# A nanobody against a putative Se/S carrier domain

The site at issue is a mostly helical surface where lysines and arginines sit beside acidic residues and a little exposed hydrocarbon. A binder has to pair with charges of both signs at close quarters while covering the nonpolar patch. The target is a putative Se/S carrier protein-like domain-containing protein from Bacillota, possibly just one domain of it. Every structure and binding effect described here is predicted by computation, not measured.

Target sequence: MKDLKHYVLMPNSAEAMKLYQKMQERGIQSTLAPTPREADHCCGVCILYEDADRKEDIRKIAELNGFKIDCLWDMENKDNPNRNKFC

Starting nanobody: QVQLQESGGGLVQAGGSLRLSCAASGRTSSLKLMGWFRQAPGKEREFVATIFLDDGDAYYTDSVKGRFTISRDNAKNTVYLQMNSLKPDDTAVYYCAASESPKGLSGNRRNYDYWGQGTQVTVSS

Predicted starting complex, target first:
Amino acid sequence: MKDLKHYVLMPNSAEAMKLYQKMQERGIQSTLAPTPREADHCCGVCILYEDADRKEDIRKIAELNGFKIDCLWDMENKDNPNRNKFC
Amino acid sequence: QVQLQESGGGLVQAGGSLRLSCAASGRTSSLKLMGWFRQAPGKEREFVATIFLDDGDAYYTDSVKGRFTISRDNAKNTVYLQMNSLKPDDTAVYYCAASESPKGLSGNRRNYDYWGQGTQVTVSS
Repeated sequence: MKDLKHYVLMPNSAEAMKLYQKMQERGIQSTLAPTPREADHCCGVCILYEDADRKEDIRKIAELNGFKIDCLWDMENKDNPNRNKFC
Repeated sequence: QVQLQESGGGLVQAGGSLRLSCAASGRTSSLKLMGWFRQAPGKEREFVATIFLDDGDAYYTDSVKGRFTISRDNAKNTVYLQMNSLKPDDTAVYYCAASESPKGLSGNRRNYDYWGQGTQVTVSS
């Protein structure tokens, strides 16, 4: 129902790139992205992933490979083209 | 398409060990994962372990971590489940399963495309 963006916040860009690569190998649609200001997080690069149902798979991948995740964080999608200014 | 054949089931005393094998035949090049589920009487089939055939990354349900080890032999298209420190609660029919999707990582049975006939494991006290 809600149009959310799903983020993986990482301690640094090297860890973000490593987890991102493994996520691609496991078919998790995602991209490296600038960390949103709203996240109030020191690393400027994070992972934006598409499917909320893959959240636990991301945790499993990180755990197995020893990648530290700082936070799995969701935000409202401000770029939704279906947004109307009239209500 | 893909056939899976389990072997290695049997009766074993609590604390003992058993090794299951699952051989895949047919169109196996499309497979991403092979793994094991189990079903105890009166219960739903539950995930046990799965392994990625490309790199050997293995995932386990919590109740078997540290006791069970899944492994693969790609030359033989075979996966193994080494079961150590067996408990009566491990008694079940064990099913080999295979998936063409990396989503099988989740352990959801709906993501597994091929199934074996099952092999009985009975752990007595």

Numbering runs sequentially along each chain, with no antibody scheme. Each round makes swaps in the working design, the best nanobody so far, and is compared with it. Swaps are dropped unless noted as kept.

## CDR3 and CDR2 around the target's Arg26

Round 1 makes P102L in CDR3, where the proline rests against the target's Arg26. The modelled interface deteriorates sharply. The variant cannot be placed reliably on the target, perhaps because the loop depends on the backbone constraint of the proline ring.

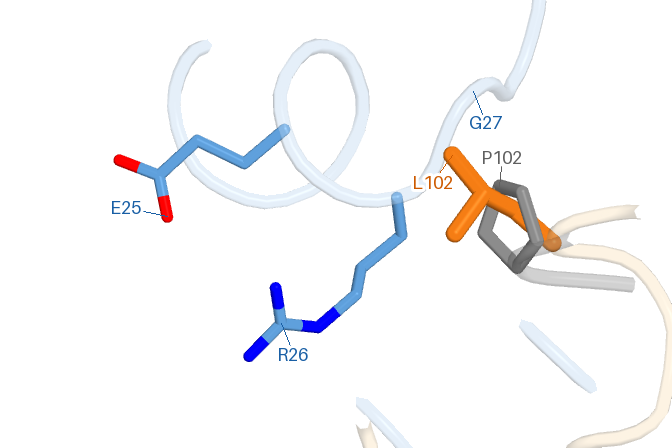
P102L beside the target's Glu25, Arg26 and Gly27, with the old side chain gray, the new one orange and target residues blue. Each close-up shows one of several predicted models, with close polar atoms joined by dashes; some don't hold up in repeat predictions, and the text doesn't count them.

Round 2 tries S106H, at a CDR3 serine whose backbone hydrogen-bonds to the target's Lys60. The result is a large predicted loss. No dependable binding arrangement emerges, and the imidazole ring may be too bulky for this part of the loop.

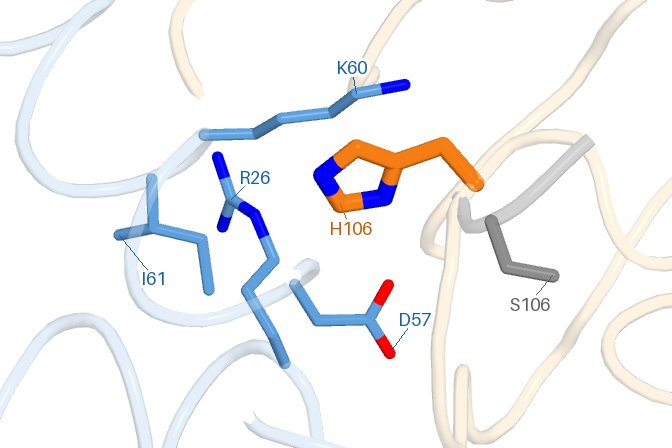
S106H with the target's Arg26, Asp57, Lys60 and Ile61.

Round 3 reverses a CDR2 charge with D54R, replacing an aspartate that forms a salt bridge with the target's Arg26. The variant is superior by the score and becomes the working design. The new arginine pairs with the target's Glu25, although it also lies near the positive Arg26. The binder's Asp55 and Asp57 already serve Arg26, so engaging the glutamate is probably worth more than another acid.

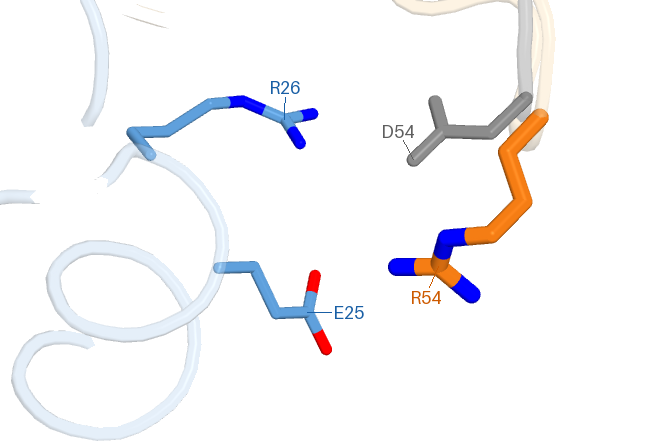
D54R with the target's Glu25 and Arg26.

Round 4 repeats P102L in this new background, with the proline still against the target's Arg26. It is expected to hurt badly. The pose is again uncertain, suggesting that the CDR2 change does not relieve the need for proline.

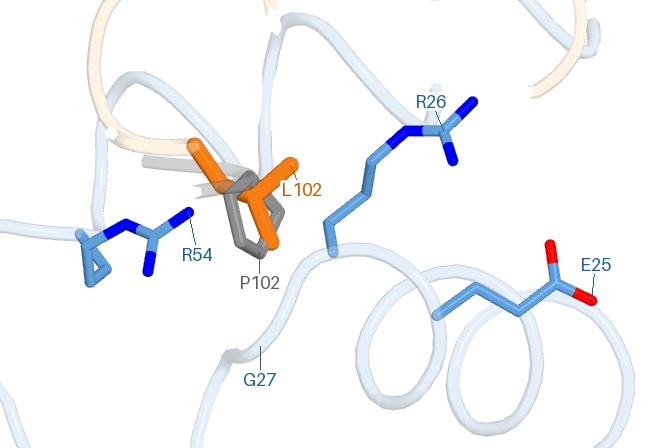
P102L with the target's Glu25, Arg26, Gly27 and Arg54.

## The outlying stretch of CDR3

Round 5 makes R109E, at an arginine with no persistent contact with the target. The modelled interface improves greatly, and the swap is kept. The glutamate makes no lasting contact either, but CDR2 sits differently: the binder's Asp57 hydrogen-bonds to the target's Asn65, Tyr59 reaches the target's Ile61, and the binder's Arg54 nears the target's positive Lys22. The effect seems indirect, through loop shape or longer-range attraction to this basic site.

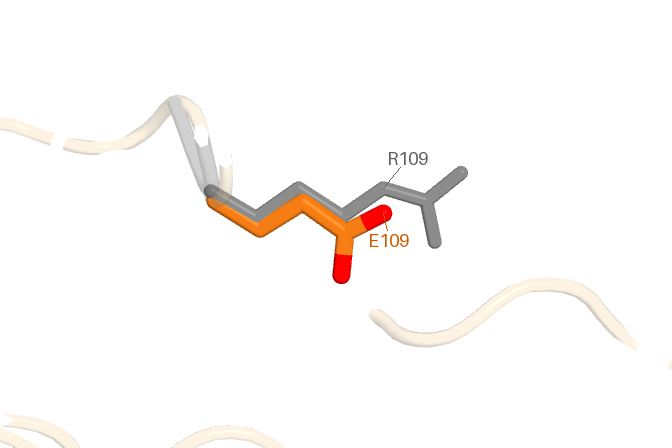
R109E, with the old binder laid onto the new pose and no target residue close enough to draw.

Round 6 introduces N111D nearby, where the asparagine also stands clear of the target. This variant is inferior by the score. The aspartate finds no partner, so contacts do not explain the loss, but extra negative charge is evidently no general recipe.

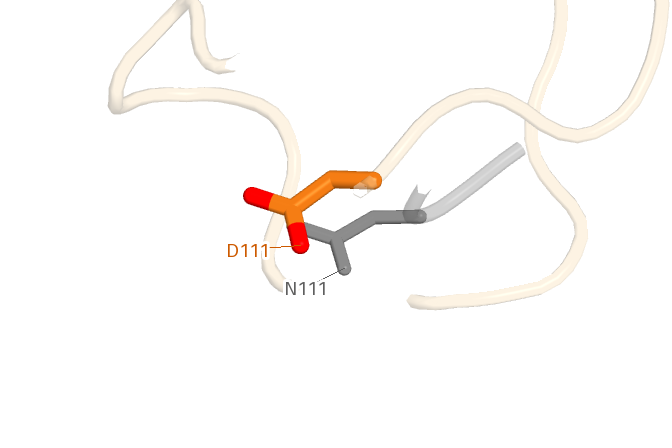
N111D, with no target residue near enough to draw.

## The central contacts and their rim

Round 7 combines F52D + D55E + Y59L + K103R. The binder's Phe52 lies against the target's Arg26, Asp55 pairs with Lys22 and Arg26, and Tyr59 covers Lys60, Ile61 and Leu64. Its Lys103 only grazes the target's Arg26 and Arg54. The combination brings a heavy predicted loss. The pose becomes unreliable, and the blame cannot be assigned to one swap.

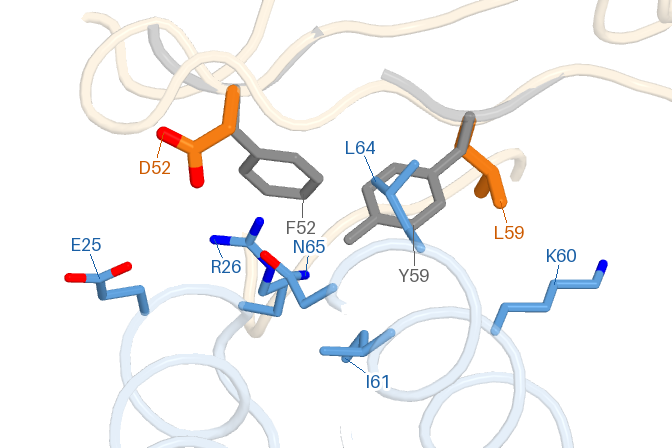
Y59L and F52D, laid onto the earlier design's pose, with the target's Glu25, Arg26, Lys60, Ile61, Leu64 and Asn65.

Round 8 isolates K103R, at the lysine that skims those two target arginines. It is far inferior by the score. Arg103 forms a salt bridge with the target's Asp51 but presses against the target's like-charged Arg54, and the binder's contacts with Asn65 and Ile61 gained in round 5 disappear. In this loop background, reaching Asp51 may pull the binder off its better seating.

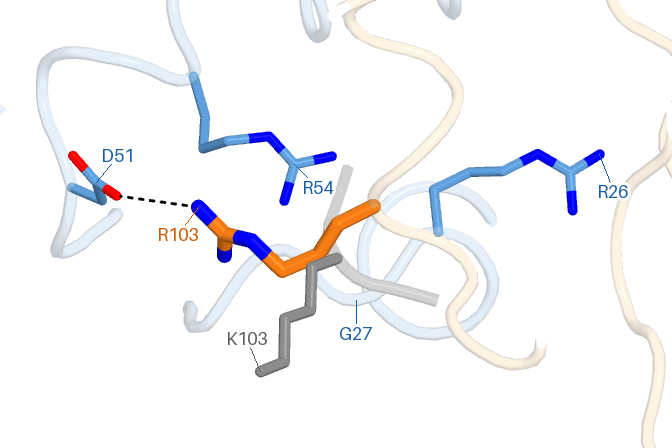
K103R with the target's Arg26, Gly27, Asp51 and Arg54.

Round 9 adds a hydroxyl to the ring lying against the target's Arg26, with F52Y. The prediction is essentially unchanged, and phenylalanine stays. Tyrosine keeps the ring contact and the binder's Pro102 now meets the target's Gly27, while the salt bridge to Glu25 and the hydrogen bond to Asn65 are lost. Either aromatic face appears to suit the arginine.

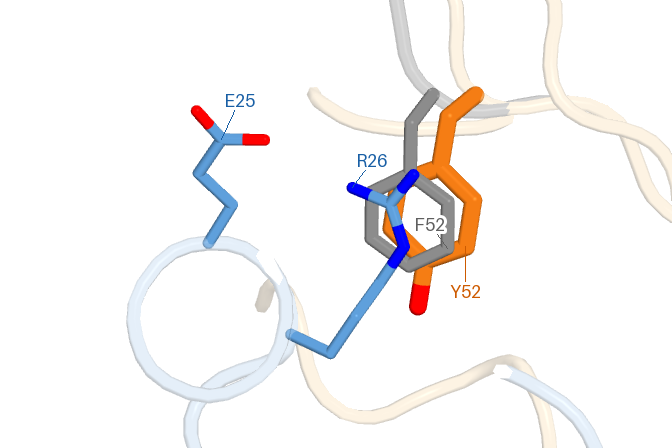
F52Y with the target's Glu25 and Arg26.

Round 10 makes G104R, where the glycine shares a backbone-to-backbone hydrogen bond with the target's Arg26. The modelled interface deteriorates markedly. In place of that bond, the arginine pairs with the target's Asp51 and crowds the target's Arg54, while the binder's Tyr59 leaves Ile61. Glycine probably permits a close backbone approach that the new salt bridge cannot make up for.

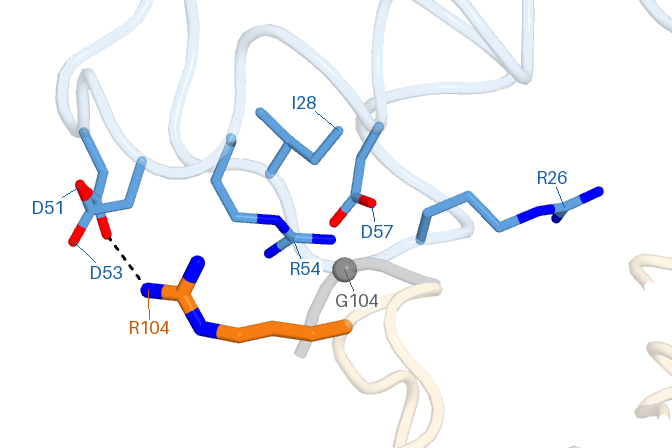
G104R with the target's Arg26, Ile28, Asp51, Asp53, Arg54 and Asp57.

Round 11 tries F52V, shrinking the side chain that meets the target's Arg26. A large loss is predicted. Valine still touches the arginine, but the pose shifts. The binder's Lys65 pairs with the target's Glu63, which also has the binder's Asp62 uncomfortably near, and Lys103 pairs with the target's Asp51. CDR2 loses its bridges from Arg54 to the target's Glu25 and from Asp55 to the target's Lys22. The broad ring may be what holds CDR2 in register.

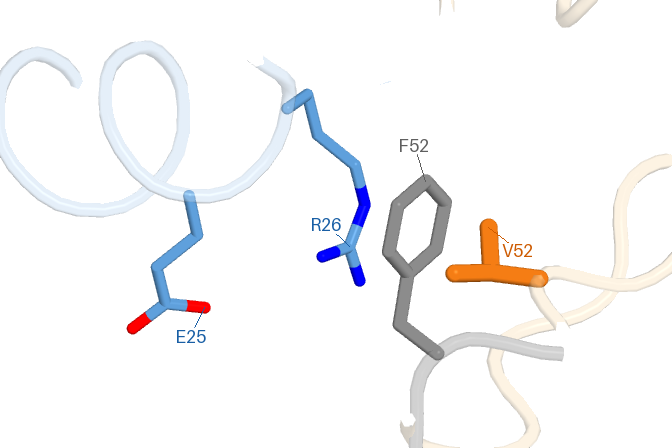
F52V with the target's Glu25 and Arg26.

Round 12 joins R54N + D55L + Y59L + G104N. These binder positions supply the bridge to the target's Glu25, the bridges to Lys22 and Arg26, the cover over Lys60, Ile61 and Leu64, and the backbone bond to Arg26. Together the swaps are expected to hurt severely. The model finds no convincing placement, plausibly because so many anchors change at once.

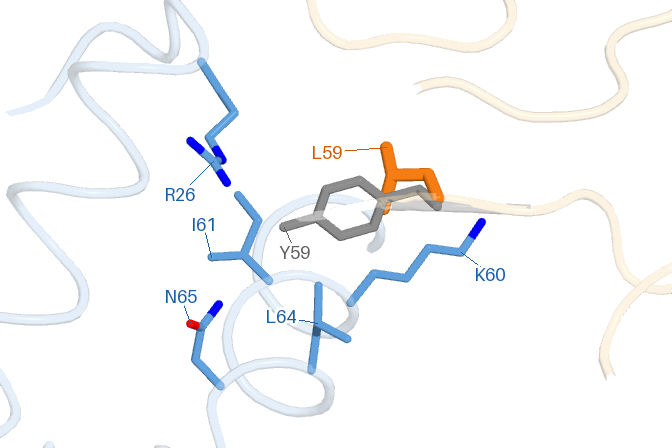
Y59L, laid onto the earlier design's pose, with the target's Arg26, Lys60, Ile61, Leu64 and Asn65.

## The CDR2 face

Round 13 tests F52D alone, putting an acid where the ring meets the target's Arg26. It proves far inferior by the score. No reliable pose remains. A carboxylate could in principle pair with arginine, but it removes the flat surface and adds charge near the binder's Asp55 and Asp57.

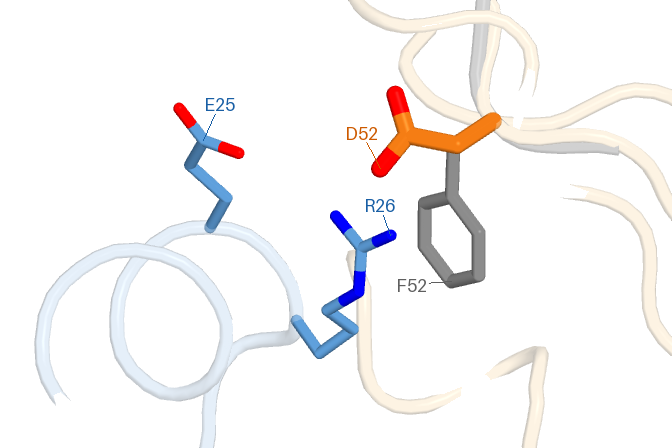
F52D, laid onto the earlier design's pose, with the target's Glu25 and Arg26.

Round 14 makes D55N, neutralizing an aspartate that bridges the target's Lys22 and Arg26 while sitting near the acidic Glu25. The predicted loss is large. The binder's position becomes uncertain. Since asparagine has nearly the same shape, the charge itself probably matters, outweighing any repulsion from Glu25.

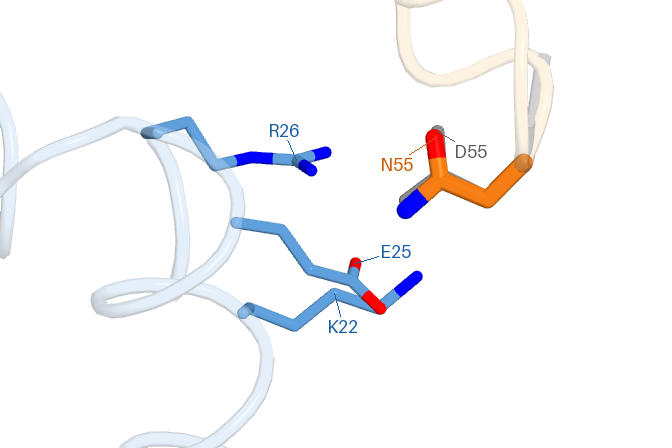
D55N, laid onto the earlier design's pose, with the target's Lys22, Glu25 and Arg26.

Round 15 brings F52Y + R54G + D55G + P102I. The binder's Phe52 and Pro102 both lean on the target's Arg26, while its Arg54 and Asp55 make the bridges to Glu25, Lys22 and Arg26. The modelled interface deteriorates drastically. No trustworthy pose is found. Tyrosine was neutral alone, so suspicion falls on the other swaps without singling one out.

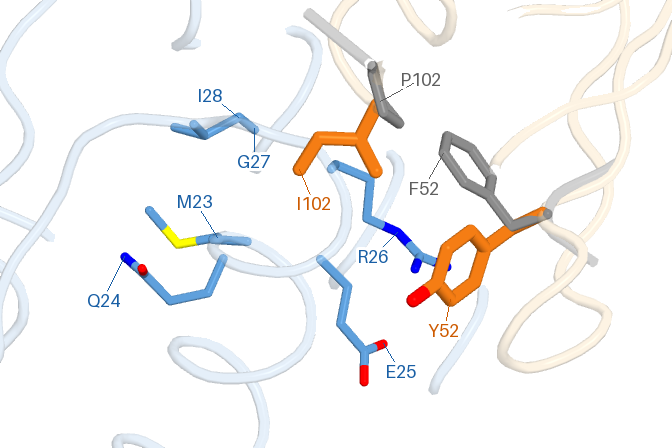
P102I and F52Y, laid onto the earlier design's pose, with the target's Met23, Gln24, Glu25, Arg26, Gly27 and Ile28.

Round 16 enlarges the ring over the target's Lys60, Ile61 and Leu64 with Y59W. This is expected to hurt a great deal. Tryptophan only brushes Lys60 and no longer covers the other two. The indole probably cannot lie along the helix as tyrosine does.

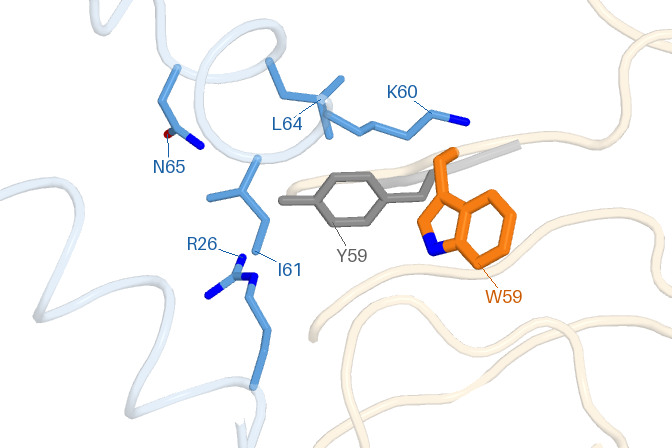
Y59W with the target's Arg26, Lys60, Ile61, Leu64 and Asn65.

## The CDR3 loop and the CDR2 side chains

Round 17 makes S99V + S101T + K103R + S106G in CDR3. None of these serines holds a lasting target contact in the working design, and Lys103 just skims the target's Arg26 and Arg54. The set gives a predicted gain, and all four swaps are kept. Val99, Thr101 and Gly106 stay clear of the target, and the binder's Leu105 loses a backbone hydrogen bond to the target's Asp57. Arg103 merely grazes the two arginines, without the Asp51 bridge of round 8. The contacts do not explain the gain. Its neighbors may reshape the loop so that Arg103 is tolerated, but no single swap can take credit.

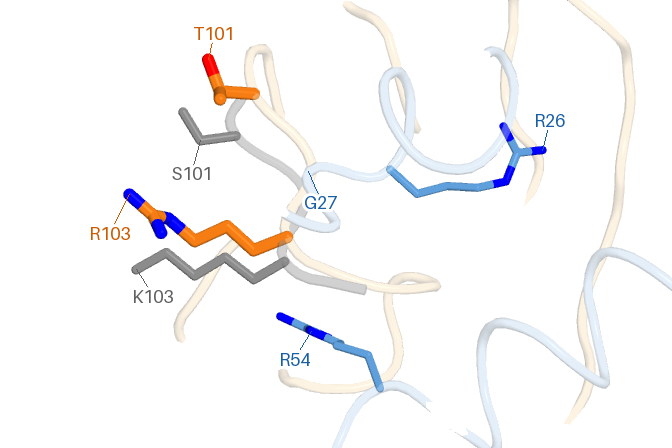
K103R and S101T with the target's Arg26, Gly27 and Arg54.

Round 18 applies F52I + R54K + D57E + Y59L. The binder's Phe52 meets the target's Arg26, its Arg54 pairs with Glu25, and Tyr59 covers Lys60 and Leu64. The binder's Asp57 bridges Lys22 and Arg26, touches Leu64 and hydrogen-bonds to Asn65. The variant is much inferior by the score. It has no dependable pose although every charge is preserved, which suggests that shape and reach matter too.

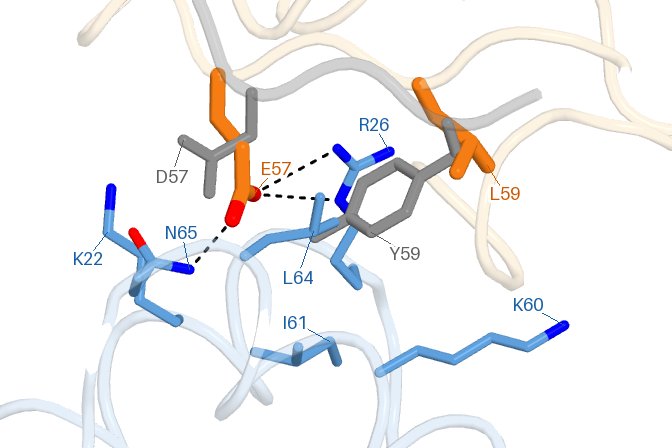
D57E and Y59L with the target's Lys22, Arg26, Lys60, Ile61, Leu64 and Asn65.

Round 19 makes F52L, exchanging the ring against the target's Arg26 for a branched hydrocarbon. A steep loss is predicted. The binder cannot be placed with confidence. Taken with the valine, aspartate and tyrosine results, this points to a need for an aromatic face, plausibly for cation–π contact, beyond simple hydrophobicity.

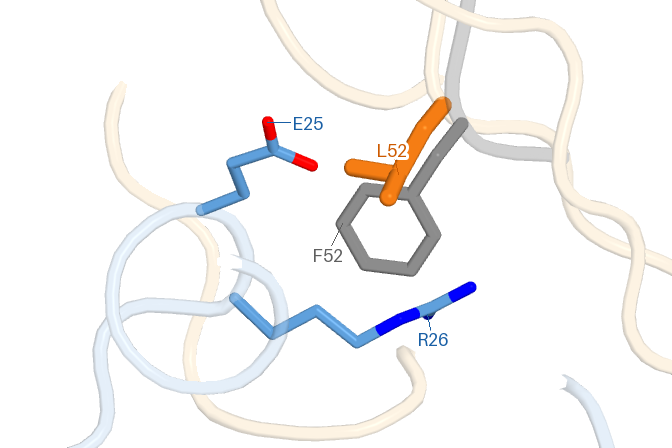
F52L with the target's Glu25 and Arg26.

## What this target wants from a binder

The best design overall comes from round 17 and carries D54R + S99V + S101T + K103R + S106G + R109E. It is far superior to the start by the score, and its interface is confidently predicted.

Final nanobody: QVQLQESGGGLVQAGGSLRLSCAASGRTSSLKLMGWFRQAPGKEREFVATIFLRDGDAYYTDSVKGRFTISRDNAKNTVYLQMNSLKPDDTAVYYCAAVETPRGLGGNERNYDYWGQGTQVTVSS

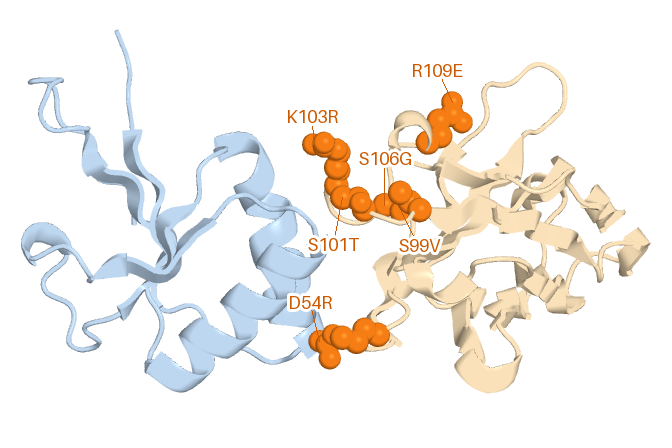
The whole final complex, with the target pale blue, the binder pale orange and side chains that differ from the start as orange spheres.

The predictions favor a binder built around the target's Arg26. That means an aromatic ring at binder position 52, proline at 102, glycine at 104 for the backbone hydrogen bond, and aspartates at 55 and 57 that also engage the target's Lys22. Arginine at binder position 54 is preferred to aspartate and pairs with the target's Glu25. On the other helix, the binder's Tyr59 covers Lys60 and Leu64, and its Leu105 lies against the target's Asp57, Lys60 and Ile61. Leu105 is never varied and the binder's Asp57 never alone, so their case rests mainly on contacts. Away from the interface, the predictions favor glutamate at 109 and the round 17 swaps as a set.

They disfavor non-aromatic residues at binder position 52, loss of charge at 55, tryptophan at 59, leucine at 102, histidine at 106 and aspartate at 111. They also argue against reaching from CDR3 for the target's Asp51, since every variant that forms that salt bridge gives up other contacts and suffers a large predicted loss.